# Reading a nanobody interface against a DinB family protein

The starting design is a nanobody (VHH) modelled against a helical, largely acidic face of a DinB family protein from Chloroflexota. All structures and effects here are computed predictions, and none has been checked by experiment.

Target: MRKSQFLVRLANAREDWEHALNYVGSIRLGIGGVSGHWSARDVLAHILSREQYIADRLHEIAQGESLPPCQTQEELETYYTDFGYPDYESPLLTEADANEWAVRKLKHTPFMELIELELRVYDSIYESVKTLSEEQLNENNLFKRIARYTAEHYRHHATDIRKRFNLPVIR

Starting design: EVQLVESGGGLVQAGGSLRLSCVASGITSSISSMAWYRQPPGNERDWVATIGGALILYADSVKGRFTVSRDNAKNTLYLQMNSLEPEDTATYYCWDLNNEIWGQGTLVTVSS

Predicted structure:
Amino acid sequence: MRKSQFLVRLANAREDWEHALNYVGSIRLGIGGVSGHWSARDVLAHILSREQYIADRLHEIAQGESLPPCQTQEELETYYTDFGYPDYESPLLTEADANEWAVRKLKHTPFMELIELELRVYDSIYESVKTLSEEQLNENNLFKRIARYTAEHYRHHATDIRKRFNLPVIR
Amino acid sequence: EVQLVESGGGLVQAGGSLRLSCVASGITSSISSMAWYRQPPGNERDWVATIGGALILYADSVKGRFTVSRDNAKNTLYLQMNSLEPEDTATYYCWDLNNEIWGQGTLVTVSS
């Protein structure tokens, strides 16, 4: 995959997400039922945790480092202690646990703190993609891994918000 | 090194308008997320507005009266403030989310 093509796809998905967030604002943030029982706030926390995960992995790759996925429960617990989120690529992590960890951890974080952190983390991911070589981004399915935690989430949850609030299709 | 300089503050009567500017220098990123905060006399800084790529969010107290915008060619963030109220009296700061840097602030005084 070419870097320029990926960056366009990432930016388009991000724009869709940001437009949905503009509609939600502070007024609709706590209204449940956006994704299952989750509110838009819960969805934001869910996305942020995964963004932080891949942002930190990209930073490590830029330094010439790579951590293998956790293979034991002890490794997974140590990972969580060290980073504040689970190893989302560990085979030990169930989909249900993965989905609930960030929502529970971040449930008391003020909205503006969540938004500012999420914006900063997204900008870091975008800048990492620009800085890494195309060869690095094609190694170990890195483009696909980035998309899994970013563009795919942005598109999916922007759709969730639009369905919940009966919003028009983005032009 | 990134530096932020706010300008456009001053004295205005209630119901009036002001446009604040925040000029950024030393920026090399193609993406920048920015915010406006304000500090009323004797109080803590309060959030006013945030702008990302397409994201634009406002505090409830200013929604409909204030408009944030950005000119990327000039590396300048704007805050258009309309229908100003005495409660809007504060030092206004811009904030660069990515570099975690504040500007020095610009004072807005709204007289009754």
């Amino acid at each position: 995959m070419r870097k320029s093509q990926f960056l366009v796809r990432l930016a388009n998905a991000r724009e869709d997400w940001e437009h949905a967030l503009n509609y939600v604002g502070s007024i609709r943030l706590g209204i449940g039922g956006v994704s299952g029982h989750w509110s838009a706030r819960d969805v934001l926390a869910h996305i942020l945790s995964r963004e932080q995960y891949i942002a930190d992995r990209l930073h490590e790759i830029a330094q010439g480092e790579s951590l293998p996925p956790c293979q034991t429960q002890e490794e997974l617990e140590t990972y969580y202690t060290d980073f504040g989120y689970p190893d989302y690529e560990s085979p030990l992590l169930t989909e249900a646990d993965a989905n609930e960890w960030a929502v529970r951890k971040l449930k008391h974080t003020p909205f503006m703190e969540l938004i500012e952190l999420e914006l900063r983390v997204y900008d870091s991911i975008y800048e990492s993609v620009k800085t890494l070589s195309e060869e690095q981004l094609n190694e170990n399915n890195l483009f696909k891994r980035i998309a899994r935690y970013t563009a795919e989430h942005y598109r999916h949850h922007a759709t969730d918000i639009r369905k919940r609030f009966n919003l028009p299709v983005i032009r | 090194e990134v530096q932020l300089v706010e300008s456009g503050g001053g004295l205005v009567q209630a119901g009036g308008s002001l446009r604040l500017s925040c000029v950024a220098s030393g920026i090399t990123s193609s993406i920048s997320s920015m915010a406006w905060y304000r500090q009323p006399p004797g109080n803590e800084r309060d959030w006013v507005a945030t702008i990302g790529g397409a994201l634009i969010l406002y505090a409830d107290s200013v929604k409909g009266r204030f408009t944030v915008s950005r000119d990327n060619a000039k590396n300048t963030l704007y805050l258009q403030m309309n229908s100003l109220e005495p409660e809007d009296t504060a030092t206004y700061y811009c904030w660069d989310l990515n570099n975690e840097i504040w500007g020095q602030g610009t004072l807005v005084t709204v007289s009754s």

Numbering runs sequentially along each chain rather than by an antibody scheme. Below, positions 30 to 100 are the binder's, and all others are the target's.

The binder's CDR2 hydrogen-bonds through its backbone to target E18 and N22, while L55 and L57 cover hydrophobic residues including L21, I115 and L119. In CDR1, I31 rests on Y126 and S33 bonds to D123. In CDR3, L97 lies against E116 and L119, N98 bonds to D123, and E100 forms a salt bridge with R120. The framework adds Y37 at E116, W47 at M112 and D60 at S26.

Each variant is compared with the reference, the best design up to that point.

## 1. L97Y

Q: What does L97Y do in CDR3?

A: It ranks lower and is not kept. Tyrosine meets target E116 and L119 just as leucine does, so the larger, more polar side chain gains no partner. Binder S33 also loses its hydrogen bond to D123.

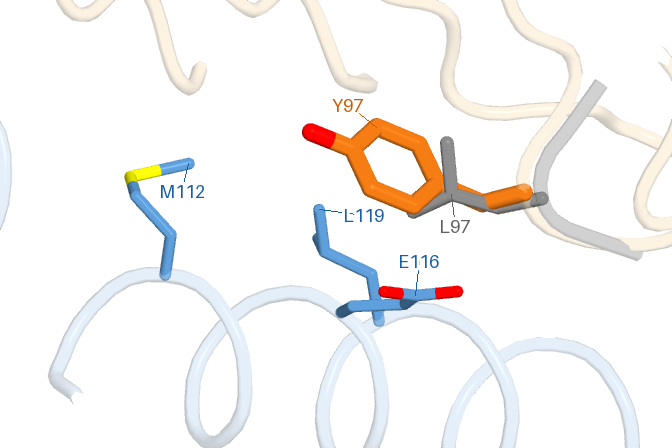
L97Y beside target M112, E116 and L119, with the old side chain gray, the new one orange and target residues blue. Throughout, dashed lines are the polar contacts of just the one model drawn; the text follows the consensus of the predictions, so the two can differ.

## 2. I56R

Q: How does I56R fare in CDR2?

A: Predicted affinity rises sharply, and this becomes the reference. Both residues make only a backbone hydrogen bond to target N22, so contacts leave the gain unexplained. Arginine may suit the acidic surroundings, or tolerate solvent better than isoleucine.

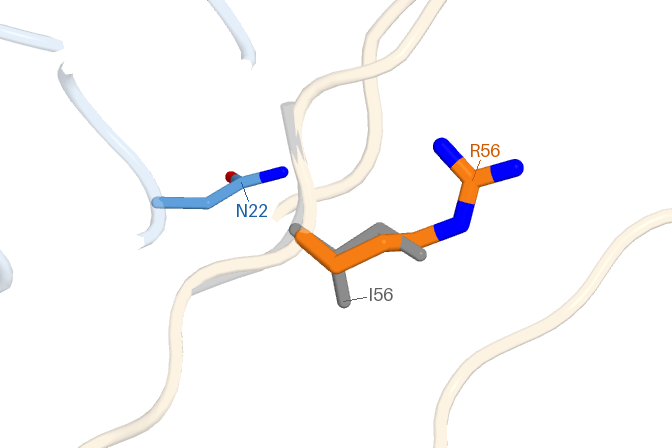
I56R with target N22.

## 3. S32N/E100R

Q: What follows from pairing S32N in CDR1 with E100R in CDR3?

A: The variant ranks higher, and both mutations carry forward. N32 only grazes target D123, while R100 replaces the salt bridge to R120 with a close pairing of positive charges. That would normally be a cost. A more positive binder may suit this face overall, but neither mutation is tested alone.

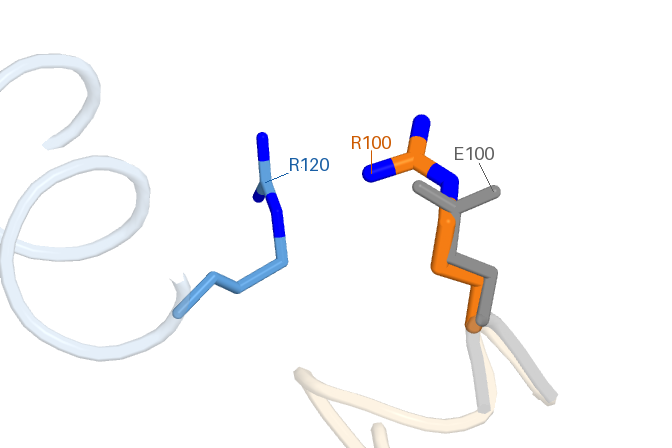
E100R with target R120.

## 4. A35L/T50L

Q: What happens with two added leucines, A35L/T50L?

A: Predicted affinity is about unchanged, so the reference stays. Faint contacts become fuller ones, L35 with target E116 and L50 with L119. However, binder S33 loses L119 and D123, and L57 loses I115. The extra bulk seems to trade one set of contacts for another.

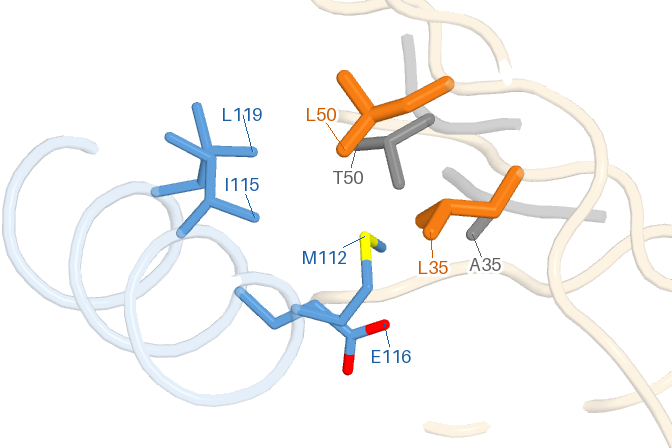
A35L/T50L with target M112, I115, E116 and L119.

## 5. S33D/T50I/L55Y

Q: Where does S33D/T50I/L55Y land?

A: It is less likely to bind, by the model, and is dropped. I50 adds hydrophobic packing, and Y55 hydrogen-bonds to target W17 and E118. But Y55 loses the backbone bond to E18, and D33 puts a negative charge beside D123, where serine made a hydrogen bond. Repulsion may outweigh the additions.

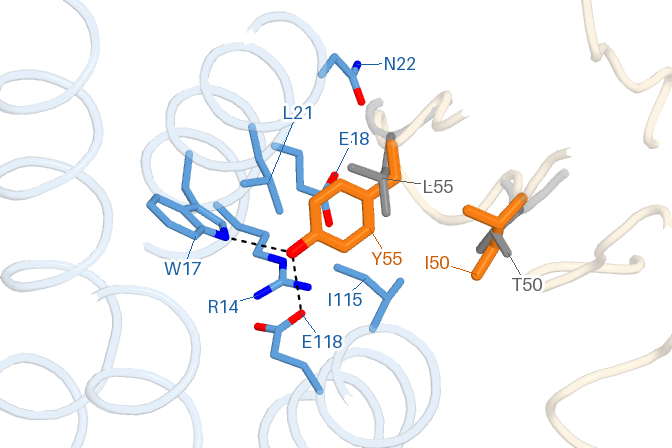
T50I/L55Y with target W17, E18, L21, I115 and E118.

## 6. R56G/N98G/R100Y

Q: What is the effect of R56G/N98G/R100Y?

A: Predicted affinity falls steeply, and the reference holds. G56 keeps the backbone bond to target N22, but G98 abandons D123 and Y100 only brushes R120. The binder shifts, with CDR2 picking up R14 and E15 while S33 loses its partners. Removing two positive charges and adding flexible glycines could both contribute.

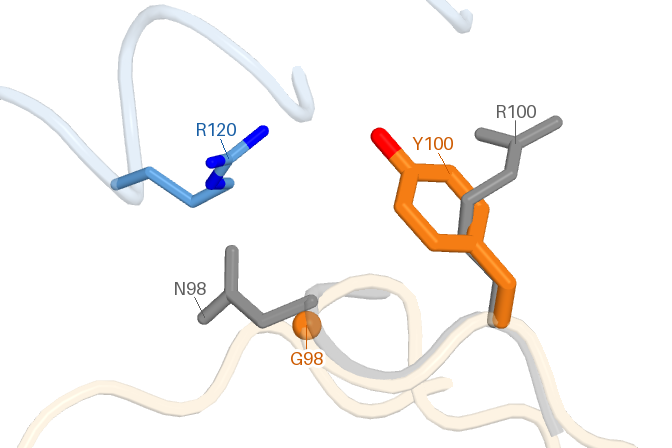
N98G/R100Y near target R120, with the old binder laid onto the new pose.

## 7. W95N/L97W/R100Y

Q: How does CDR3 respond to W95N/L97W/R100Y?

A: The variant ranks far lower and is set aside. Y100 hydrogen-bonds to target R120, replacing the like-charge pairing. Yet N95 loses a faint contact with E116, W97 trades R120 for M112, and S33 and N98 each lose a contact with D123. Moving bulk from 95 to 97 may unsettle the loop.

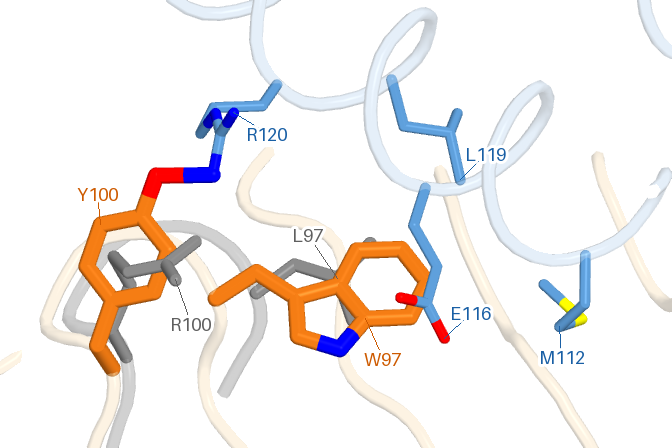
L97W/R100Y with target M112, E116, L119 and R120.

## 8. L97F

Q: What does L97F do on its own?

A: It ranks about level, leaving the reference in place. Phenylalanine keeps leucine's partners, target E116, L119 and R120. At E116, binder W95 gains packing while Y37 loses its hydrogen bond. A ring evidently can fit, so tyrosine's earlier cost may involve its hydroxyl, although the backgrounds differ.

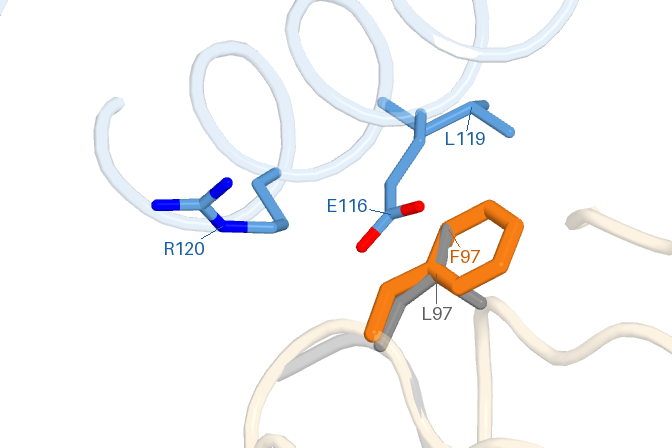
L97F with target E116, L119 and R120.

## 9. I31T/G52S/L97I

Q: What comes of I31T/G52S/L97I, one mutation in each CDR?

A: The variant is more likely to bind, by the model, and becomes the reference. I31 no longer had a steady partner, whereas T31 packs on target Y122 and bonds to D123 through both side chain and backbone. Its neighbour S30 now engages Y126 and E127. S52 settles against L119, and I97 keeps E116 and L119 while adding a backbone bond to R120.

Hydroxyl groups are natural partners for carboxylates, and these gains plausibly outweigh losses such as the S33 bond to D123 and the L55 bond to E18. Credit cannot be divided among the mutations.

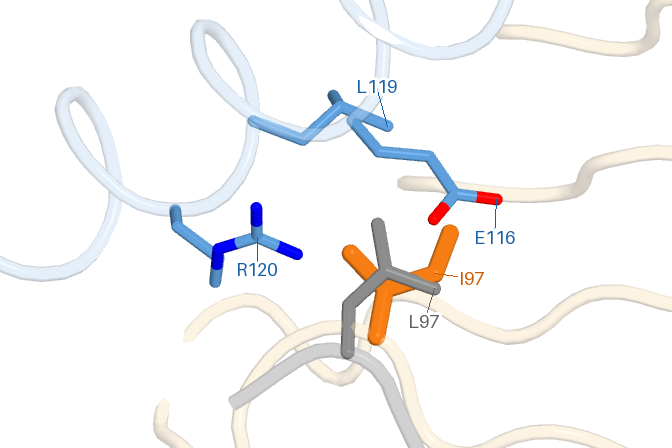
L97I with target E116, L119 and R120.

## 10. L55F/R56H/N98Y

Q: How do the rings of L55F/R56H/N98Y fare?

A: Predicted affinity falls, and none is retained. F55 adds target I115, H56 keeps the backbone bond to N22, and Y98 extends from D123 to S124 and E127. Meanwhile, S30 loses bonds to E127 and K130, and T31 leaves Y122. Y98 may crowd CDR1, and losing arginine's charge may also matter.

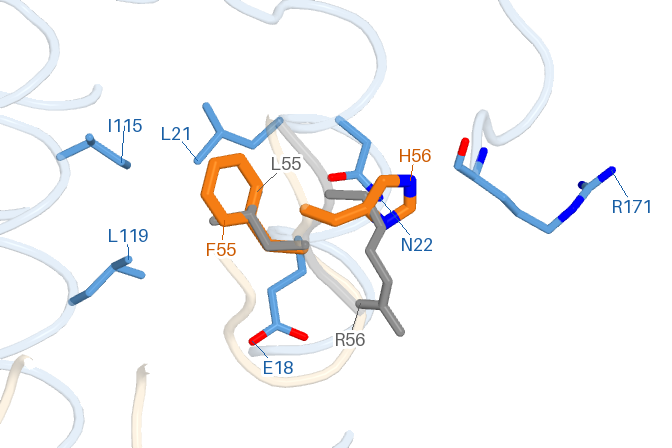
L55F/R56H with target E18, L21, N22, I115 and L119.

## 11. T50K/I97Y/N98Y

Q: What does the model make of T50K/I97Y/N98Y?

A: It ranks far lower and is discarded. No reliable binding arrangement emerges, so new contacts cannot be read. Lysine may be unwelcome where T50 grazed the hydrophobic target residues M112 and L119, and adjacent tyrosines may overfill the space along E116 to D123.

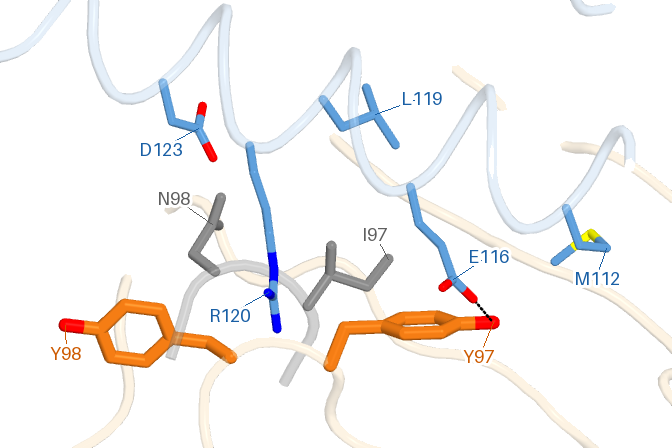
I97Y/N98Y with target E116, L119, R120 and D123.

## 12. L57I

Q: Does moving a side-chain branch with L57I matter?

A: Predicted affinity holds roughly steady, and the reference keeps leucine. Isoleucine touches target F111 instead of I115, exchanging one hydrophobic partner for another.

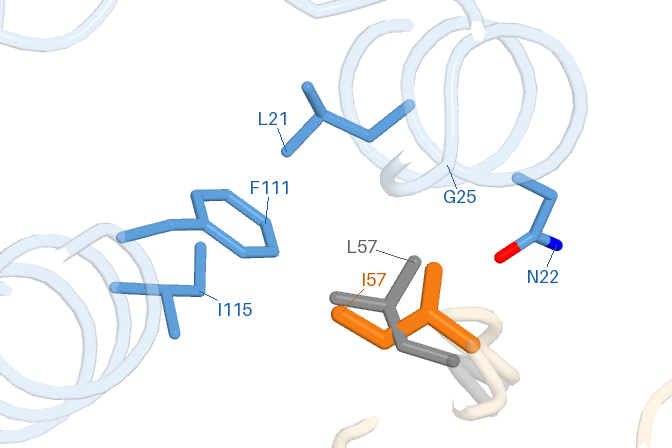
L57I with target F111 and I115.

## 13. L55N/R100D

Q: What results from L55N/R100D?

A: The variant is far less likely to bind, by the model, which cannot place it with confidence. It is not kept. D100 could in principle pair with target R120, but it makes the binder more negative. Asparagine is also a poor substitute for the leucine covering L21 and L119. Either could be responsible.

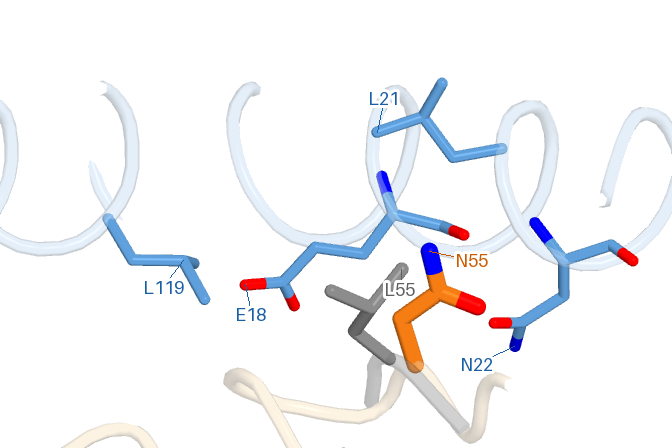
L55N with target E18, L21, N22 and L119, the variant laid onto the earlier design's pose.

## 14. L57F/N98T

Q: Where does L57F/N98T leave the design?

A: It ranks much lower, so the reference stands. F57 leaves target I115 for G25, S26 and F111, and T98 hydrogen-bonds to D123 where asparagine packed. Across the interface, S30 loses Y126 and E127, suggesting that these changes loosen CDR1.

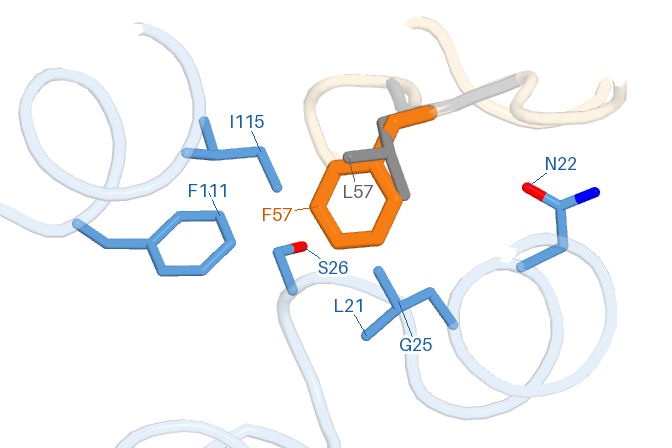
L57F with target G25, S26, F111 and I115.

## 15. G53K/L55S/W95Y

Q: How does G53K/L55S/W95Y compare?

A: Predicted affinity falls a long way, and the variant is dropped. K53 only skims target E18, as glycine did, and forms no salt bridge. S55 gives up leucine's packing on L21 and L119, Y95 packs on E116 without tryptophan's hydrogen bond, and S30 again loses Y126 and E127. New bonds from S52 to E18 and N98 to D123 apparently cannot compensate.

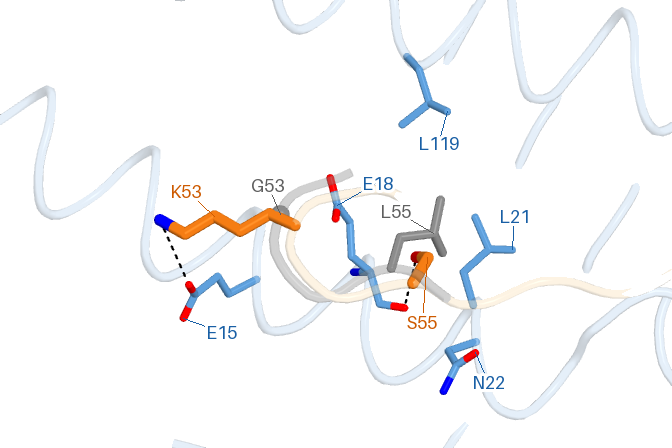
G53K/L55S with target E18, L21, N22 and L119.

## 16. R56N/I97H

Q: What about R56N/I97H?

A: It is much less likely to bind, by the model, and neither mutation stays. N56 preserves the backbone bond to target N22 but removes a positive charge. H97 loses both the packing on L119 and the backbone bond to R120, and R100 stops packing on R120. A polar ring probably suits L119 less well than isoleucine does.

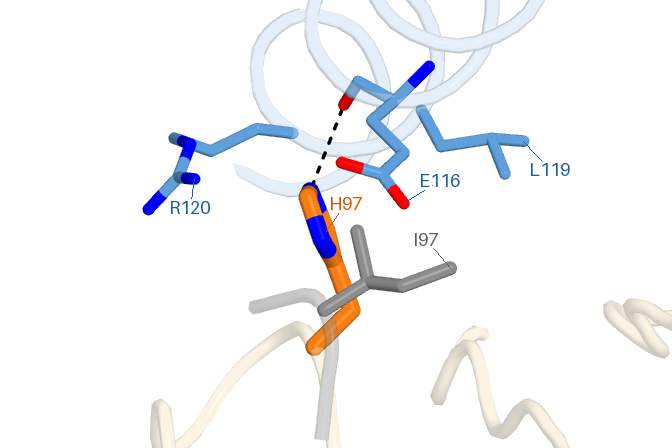
I97H with target E116, L119 and R120.

## 17. S52D/L55F

Q: What does S52D/L55F do in CDR2?

A: It ranks far lower, with no dependable docked structure, and the reference remains. Aspartate brings a charge to where serine rested on target L119, near the acidic E18. That is a plausible cause, since F55 could still dock in variant 10, but its effect is not isolated.

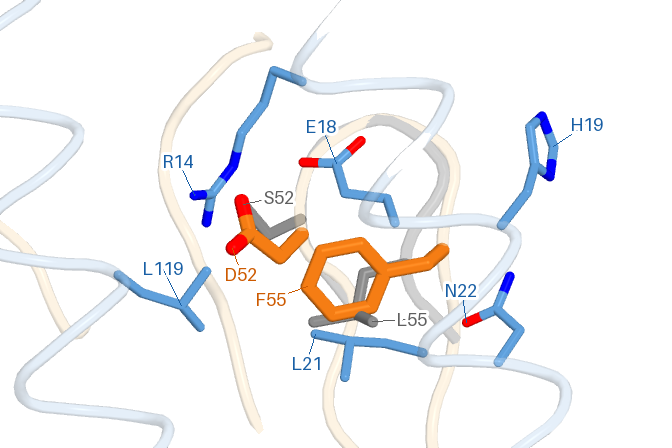
S52D/L55F with target E18, L21 and L119, the variant laid onto the earlier design's pose.

## The resulting design

The best design is variant 9, carrying I31T/S32N/G52S/I56R/L97I/E100R. It ranks far higher than the start, and its interface is predicted with confidence.

Final design: EVQLVESGGGLVQAGGSLRLSCVASGITSSTNSMAWYRQPPGNERDWVATISGALRLYADSVKGRFTVSRDNAKNTLYLQMNSLEPEDTATYYCWDINNRIWGQGTLVTVSS

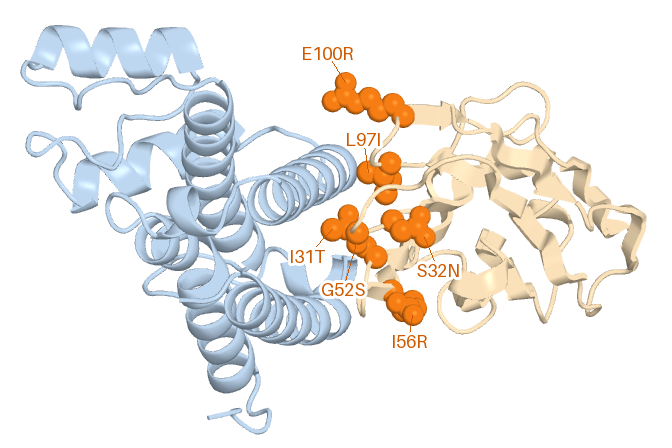
The final complex, with the target pale blue, the binder pale orange and side chains that differ from the start as orange spheres.

## What this target wants

The predictions favor moderately sized hydrophobic side chains over target L21, I115 and L119: leucine at binder position 55, and leucine or isoleucine at 57 and 97. Phenylalanine is tolerated at 97. Every replacement of L55 ranks lower, though always alongside other mutations.

Around that core, they favor small hydroxyl-bearing residues, with S30 and T31 bonding to target D123, E127 and K130, and S52 resting on L119. Binder Y37 and W95 supply hydrogen bonds to E116, W47 covers M112, N98 lies against D123, and the CDR2 backbone holds E18 and N22. Arginine at 56 gives the clearest single predicted gain, despite having no steady side-chain partner.

The predictions argue against tyrosine at 97 and, less directly, against tryptophan or histidine there, new acidic residues at 33, 52 or 100, lysine at 50, and changes that pull CDR1 away from Y126 and E127.